Researcher: The target is a PD-(D/E)XK nuclease-like domain-containing protein from Dothideomycetes.

Target sequence: MKTHVKLALRLYAKGKLSLQNVQSQNIDVKFLSRATDTSGKQRILDRKADYTLSYSHDTAPFEALYARLLQHRNQCISHTTDAFTKTTAVFSGVEVKPANGDKLEAQYQLSIWMAANLRKKTKLARHAGLPDTTYLIEPGFTVVGHELYFYIAYMDSRQGEAVRILEFGNAATSSISGAFRQLRMWRNVIEYGLEEGPDGFWGGFLKPVLEKLAAGNE

Starting minibinder: ELIIGKDDKNIVIFDSKNPKEAIEEMTEKDAEAVAYVAVFILLGKDSLKKLKKEKGADYKEVLRSLI

Predicted complex (target, then binder):
């Protein structure tokens, strides 16, 4: 699993995105999902993801942006409680299970992470005075054994803060052709995450929001 | 197995049972935006540029073709 992502990051990310282990990271309870059981009781759905992609603190242009966010006391920009990770811009999520693992549990864990991620970013966008979340759209992944599954998470424009997640099926298999498709997809994910124009996640959503917050919400 | 509630701002909607129905329920605005990202990631930036030049694209059909 990690071999293809790490290779793609080395080849295409230019030090700007890295694979971060978030297995021990708690999600801020404000962004956790809830479920109602058959007796009418609400339960908080608390899970952890395995990995996310993070925008580097050490690489231009992000280094200066992170410093300005801190200067204006807007440094808490992720949905986690960890002292470092809460100050890191994160992108996507990955949940990994062994070959005999439960795909549905992997989807459940990914869903909780991605929903919290998008809810935090919605709050950031509102705080920045840019409340339109149309382009807040992020990929997510489950890996069960050697099978990679691709998802897209987005805010449902009909229901306010509802997060919807669509599955696009098995993106790669253990075959040789499947390995090349997986590498190509990770390249495209990295390019989407870093694209400066309006078609990318960075240029189309995250940069405009964080630049406003880095300016002190004037 | 827990039943995820849909009655408030805390709903996580994960509709893997019938993705074509989930697409049908999308607004046209959401379908366009999600289709752009799906094409970018599954097919690449060049394919997205081609899609954006197409007049009258049916974005829900684009999404259905990709699942």
């Amino acid at each position: 699993m990690k071999t293809h992502v790490k290779l793609a990051l080395r080849l295409y990310a230019k030090g700007k995105l890295s694979l971060q282990n978030v297995q021990s990271q708690n999600i801020d309870v404000k962004f956790l999902s809830r479920a109602t059981d058959t007796s009418g009781k609400q339960r908080i759905l608390d899970r952890k993801a395995d990995y996310t992609l993070s925008y580097s603190h050490d690489t231009a242009p992000f280094e200066a942006l992170y410093a300005r966010l801190l200067q204006h006391r807007n440094q808490c920009i992720s949905h986690t409680t960890d002292a470092f990770t809460k100050t890191t811009a994160v992108f996507s999520g990955v949940e990994v299970k062994p070959a005999n693992g439960d795909k549905l549990e992997a989807q459940y864990q990914l869903s909780i992470w991605m929903a919290a991620n998008l809810r935090k970013k919605t709050k950031l966008a509102r705080h920045a005075g840019l409340p339109d979340t149309t382009y807040l759209i992020e990929p997510g992944f489950t890996v069960v054994g050697h099978e990679l599954y691709f998802y897209i998470a987005y805010m449902d424009s009909r229901q306010g803060e509802a997060v919807r997640i669509l599955e696009f099926g098995n993106a790669a298999t253990s075959s040789i052709s499947g390995a090349f498709r997986q590498l190509r997809m990770w390249r495209n994910v990295i390019e989407y995450g870093l694209e400066e124009g309006p078609d990318g996640f960075w240029g189309g959503f995250l940069k405009p929001v964080l630049e406003k917050l880095a300016a002190g919400n004037e | 197995e827990l039943i995820i509630g849909k009655d408030d701002k805390n709903i996580v909607i994960f509709d893997s049972k019938n993705p074509k129905e989930a697409i049908e329920e999308m607004t046209e605005k959401d379908a366009e935006a999600v289709a752009y990202v799906a094409v970018f990631i599954l097919l690449g930036k060049d394919s997205l540029k081609k899609l954006k030049k197409e007049k009258g694209a049916d974005y829900k059909e684009v999404l259905r073709s990709l699942i």

All structures and outcomes here are computational predictions, not measurements.

What happens with the binder's alanine 33 to methionine, isoleucine 41 to valine and leucine 48 to glutamate?

Modeller: The round is predicted to be neutral. Met33 reaches more target surface, but the shorter Val41 trades the target's Pro139 and Tyr192 for Met185, and Glu48 puts negative charge beside its Asp199. Gains and losses may cancel.

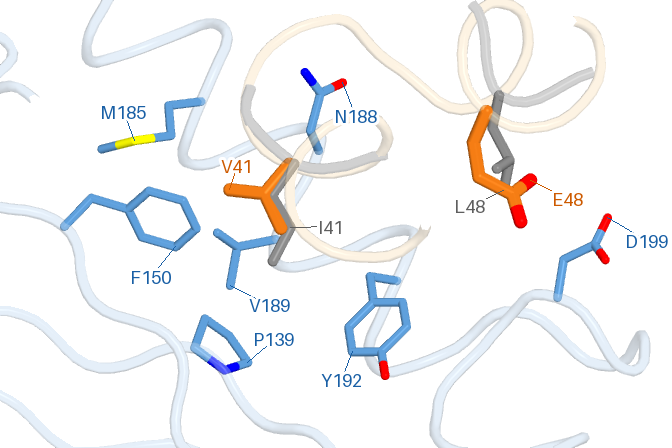
Isoleucine 41 to valine and leucine 48 to glutamate near target Phe150 and Asp199, with old side chains gray, new ones orange and target residues blue. Dashes in these pictures mark polar contacts in a single prediction; only those that persist from model to model count as bonds in the text.

Researcher: Asparagine 10 to aspartate, glutamate 28 to aspartate and valine 62 to threonine?

Modeller: The modelled interaction holds steady. Loop residue Asp10 keeps a backbone hydrogen bond to the target's Arg119 but leaves Arg34 and sits near like-charged Glu161. Neither other position makes lasting target contact.

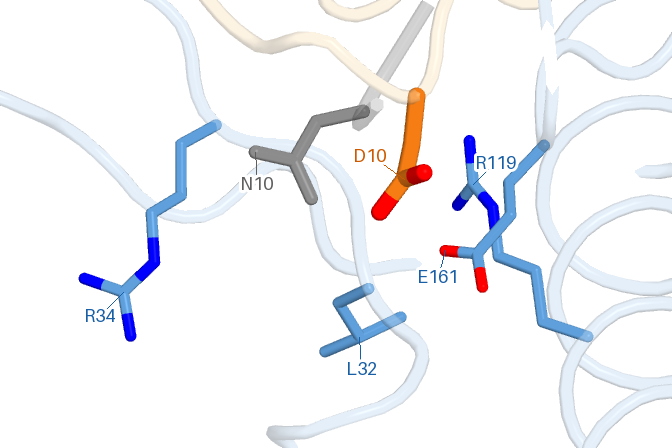
Asparagine 10 to aspartate near target Arg119 and Glu161.

Researcher: Isoleucine 3 to valine, glutamate 25 to alanine and phenylalanine 40 to tyrosine?

Modeller: No real change is expected. On the binder's second helix, Tyr40 adds a hydrogen bond to the target's Glu195, while Ala25 forfeits a salt bridge to its Arg164. Position 3 is peripheral.

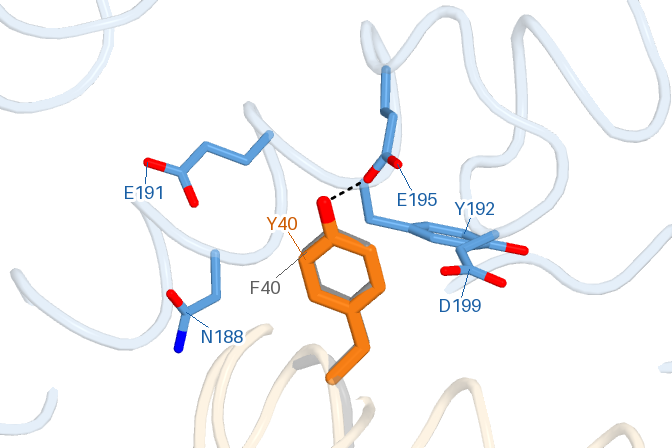
Phenylalanine 40 to tyrosine near target Tyr192 and Glu195.

Researcher: Glutamate 25 to lysine, aspartate 30 to glutamate and phenylalanine 40 to methionine?

Modeller: These perform about the same in silico. Lys25 cannot form that salt bridge, Glu30 preserves hydrogen bonds to the target's Ser157, and Met40 still covers its Glu191 and Tyr192.

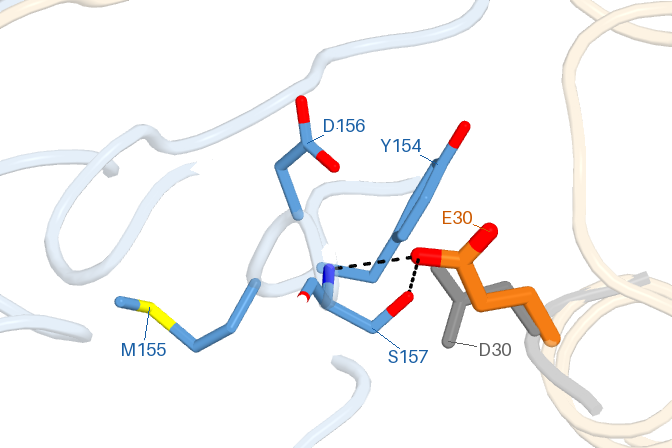
Aspartate 30 to glutamate beside target Ser157.

Researcher: Glycine 5 to glutamate, isoleucine 11 to valine and leucine 43 to asparagine?

Modeller: The prediction is neutral. Val11, in the binder's second strand, gains backbone pairing with the target's Val163. Positions 5 and 43 only graze the target either way.

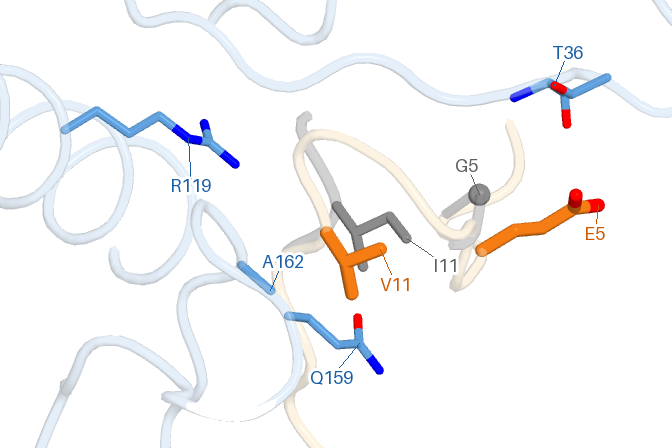
Isoleucine 11 to valine and glycine 5 to glutamate near target Ala162 and Thr36.

Researcher: Isoleucine 4 to valine, lysine 29 to glutamate and phenylalanine 40 to leucine?

Modeller: The modelled interaction is essentially unchanged. Val4 withdraws from the target's Leu45 and Tyr108, Glu29 approaches like-charged Asp132, and Leu40 retains Tyr192 while losing Glu191 and Asp199. The contacts don't explain this tolerance.

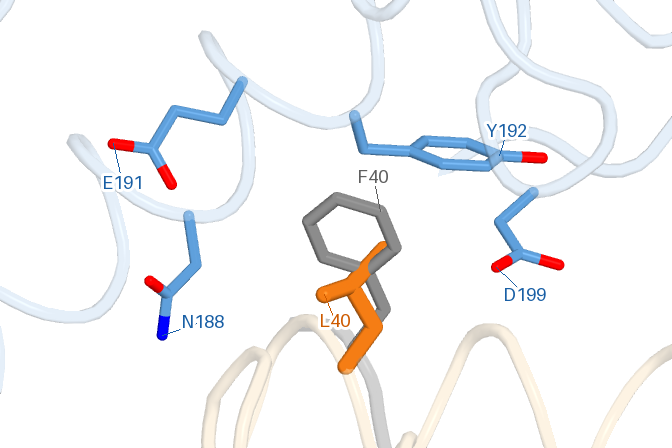
Phenylalanine 40 to leucine near target Tyr192.

Researcher: Isoleucine 3 to glutamate, isoleucine 4 to phenylalanine and alanine 38 to leucine?

Modeller: They are expected neither to help nor to hurt. Glu3 makes no lasting contact, and Phe4 occupies isoleucine's hydrophobic patch. Leu38 reaches the target's Phe150, but neighbouring binder residues lose Ile152 and Phe168, suggesting the bulk merely redistributes packing.

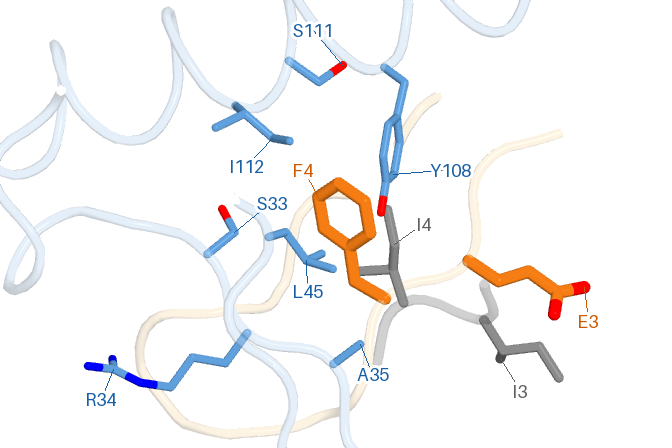
Isoleucine 4 to phenylalanine and isoleucine 3 to glutamate near target Leu45 and Tyr108.

Researcher: Aspartate 7 to glutamate, isoleucine 13 to leucine and isoleucine 67 to valine?

Modeller: In silico, it is a tie. Leu13 pairs its backbone with the target's Val163 and Ile165, Val67 stays against its Phe168, and Glu7 drifts clear.

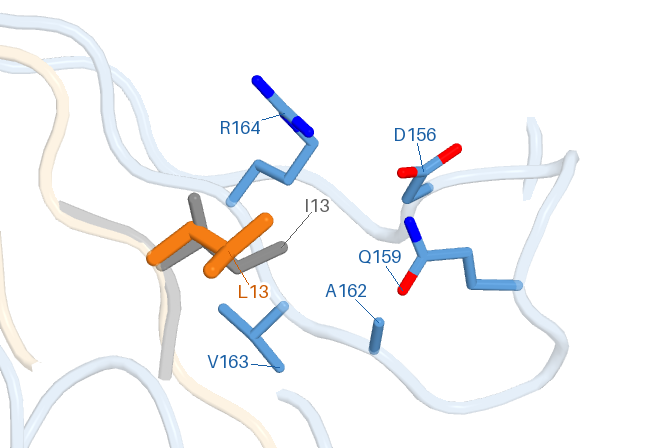
Isoleucine 13 to leucine near target Val163 and Arg164.

Researcher: Glycine 5 to phenylalanine, phenylalanine 14 to leucine and leucine 66 to valine?

Modeller: Their combined effect is predicted to be neutral. Phe5 settles against the target's Leu45 and Tyr108. Leu14 and Val66 keep their predecessors' partners, so smaller hydrophobic side chains may suffice there.

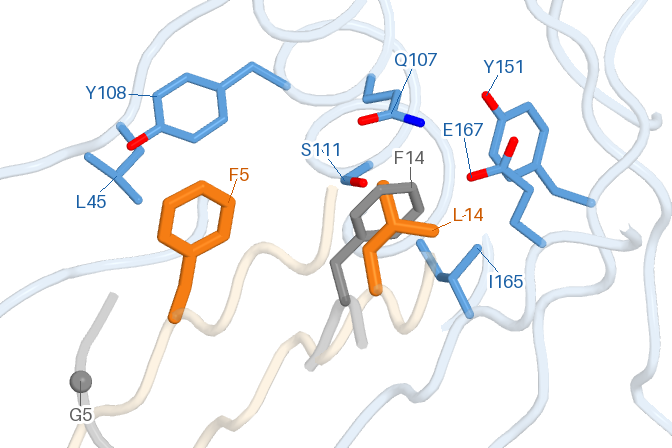
Phenylalanine 14 to leucine and glycine 5 to phenylalanine near target Tyr151 and Tyr108.

Researcher: Isoleucine 13 to tryptophan, glutamate 25 to tryptophan and alanine 33 to leucine?

Modeller: This design underperforms in silico. Trp13 makes the contacts Leu13 did, Trp25 replaces the salt bridge to the target's Arg164 with packing, and Leu33 reaches its Thr134, which loses a hydrogen bond to binder Lys29. Earlier rounds tolerate losing that bridge, so combined bulk is a likelier cause, though no substitution is isolated.

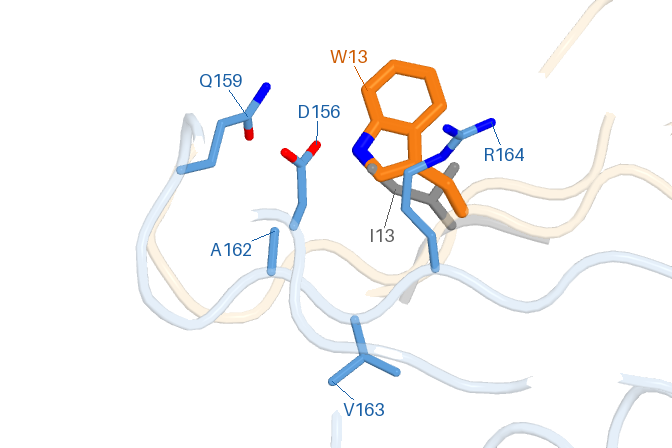
Isoleucine 13 to tryptophan near target Val163 and Arg164.

Researcher: Isoleucine 13 to valine, valine 37 to aspartate and phenylalanine 40 to asparagine?

Modeller: The modelled interaction stays level. Val13 also pairs with the target strand. Asp37 and Asn40 give up some packing but hydrogen-bond to the target's Tyr192 and Asp199 backbone respectively, which may compensate.

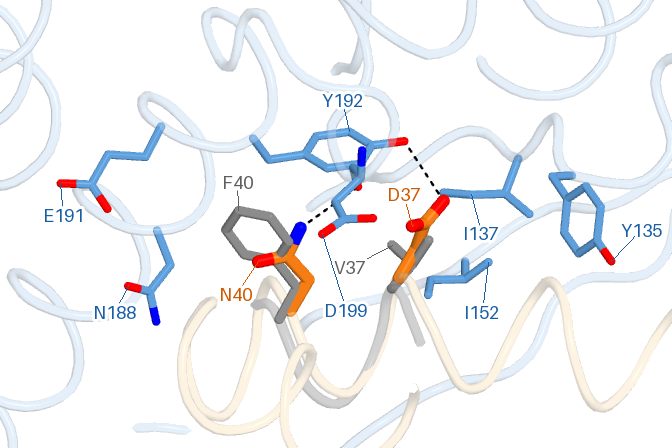
Valine 37 to aspartate and phenylalanine 40 to asparagine near target Tyr192 and Asp199.

Researcher: Isoleucine 3 to valine, asparagine 10 to glutamate and isoleucine 11 to valine?

Modeller: The predicted effect is negligible, although Glu10 forms a salt bridge with the target's Arg119 and Val11 nestles against its Ala115 and Val163. Val3 stays off the interface. The starting design remains the running best.

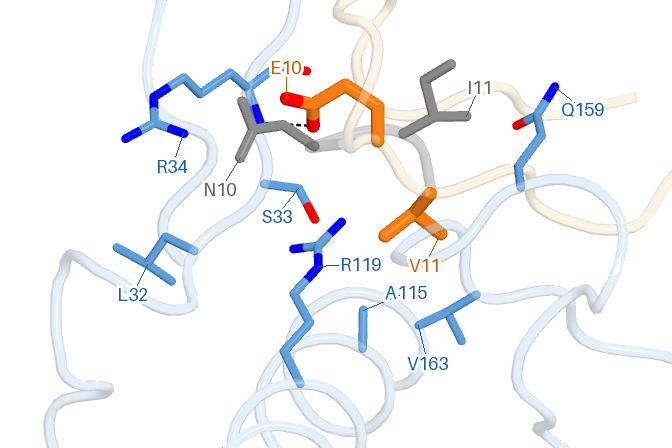
Isoleucine 11 to valine and asparagine 10 to glutamate near target Ala115 and Arg119.

Researcher: Asparagine 10 to aspartate, proline 19 to alanine and aspartate 30 to glutamate?

Modeller: The modelled interaction gets stronger, and all three carry forward. Asp10 now pairs with the target's Val163 backbone and forms a salt bridge with Arg164, while binder Asp8 pairs with target Glu161 and Ala162. Glu30 keeps hold of target Ser157, and Ala19 only brushes the surface. Asp10 and Glu30 each appeared in neutral rounds, so removing the rigid proline may let the neighbouring strand reseat, but that is an inference.

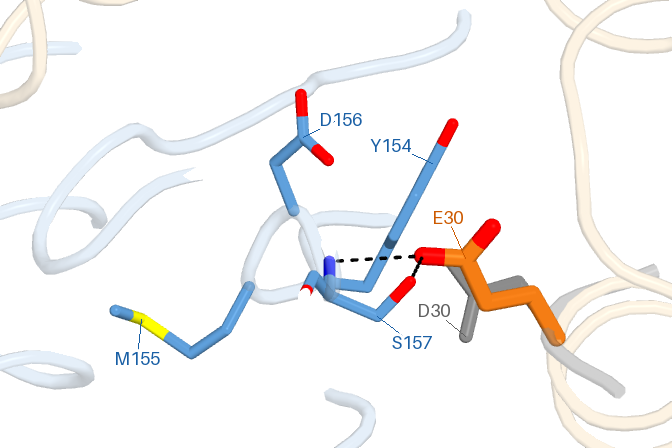
Aspartate 30 to glutamate beside target Asp156 and Ser157.

Researcher: On that design, isoleucine 13 to leucine, alanine 22 to leucine and phenylalanine 40 to tyrosine?

Modeller: These are predicted to be beneficial and become the running best. In the first helix, Leu22 lies against the target's Tyr154, Arg164 and Leu166, where alanine hardly reached. Leu13 swaps target Ser111 for Tyr151, and Tyr40 hydrogen-bonds to Glu195. Those two appeared in neutral rounds, making Leu22's hydrophobic fill a plausible but unproven contributor.

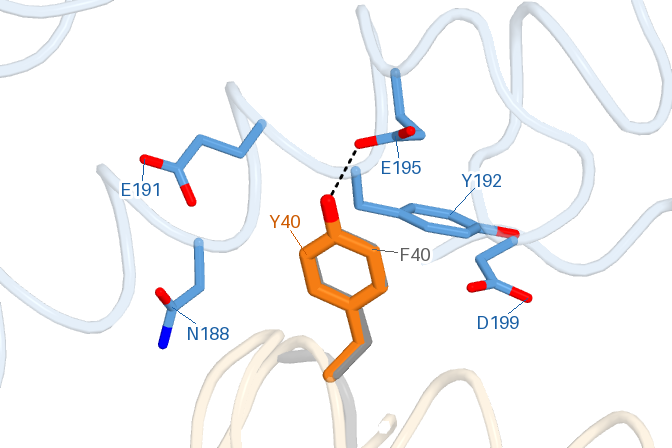
Phenylalanine 40 to tyrosine beside target Tyr192 and Glu195.

Researcher: Alanine 19 to lysine, glutamate 30 to aspartate and leucine 43 to methionine?

Modeller: They are expected to hurt relative to the running best. Lys19 hydrogen-bonds to the target's Glu167 backbone, Asp30 retains the Ser157 hydrogen bonds, and Met43 stays marginal. Elsewhere, binder Leu2, Ile4 and Asp8 lose contact with target Gln107, Ile112 and Glu161 respectively. The strands may have loosened, but which substitution is responsible is unclear.

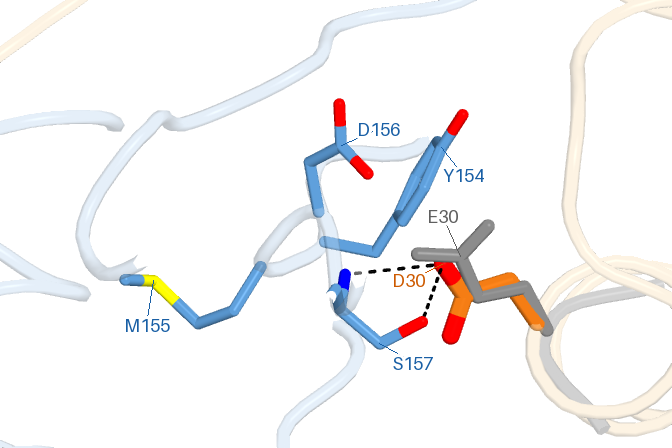
Glutamate 30 to aspartate beside target Tyr154 and Ser157.

Researcher: Which design comes out best overall?

Modeller: The one with Asp10, Leu13, Ala19, Leu22, Glu30 and Tyr40 outperforms the start in silico, with a confidently predicted interface: ELIIGKDDKDIVLFDSKNAKELIEEMTEKEAEAVAYVAVYILLGKDSLKKLKKEKGADYKEVLRSLI

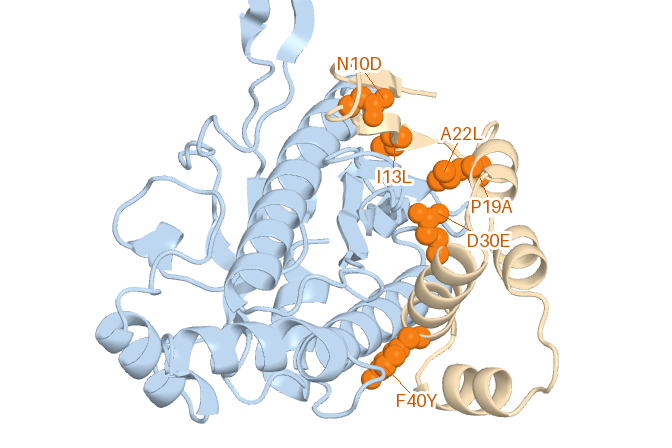
The final complex, with the target pale blue, the binder pale orange and changed side chains as orange spheres.

Researcher: What does this target want from a binder?

Modeller: The predictions favor backbone pairing from binder residues 8 to 14 along target Glu161 to Glu167, with Asp10 meeting target Arg164. Hydrophobic side chains at binder positions 2, 4, 11 and 13 cover the target helix around Tyr108, and leucine suits position 22, against target Tyr154.

On the binder's second helix, they favor an acid at 30 for hydrogen bonds to target Ser157, and nonpolar residues at 34, 37, 38, 41 and 42 over target Phe150, Ile152, Phe168 and Tyr192. Tyrosine fits position 40, though that site is permissive.

The combinations to avoid are tryptophans at 13 and 25 with Leu33, and Lys19 with Asp30 and Met43. Every round changes several residues, so these preferences apply to combinations more firmly than to single substitutions.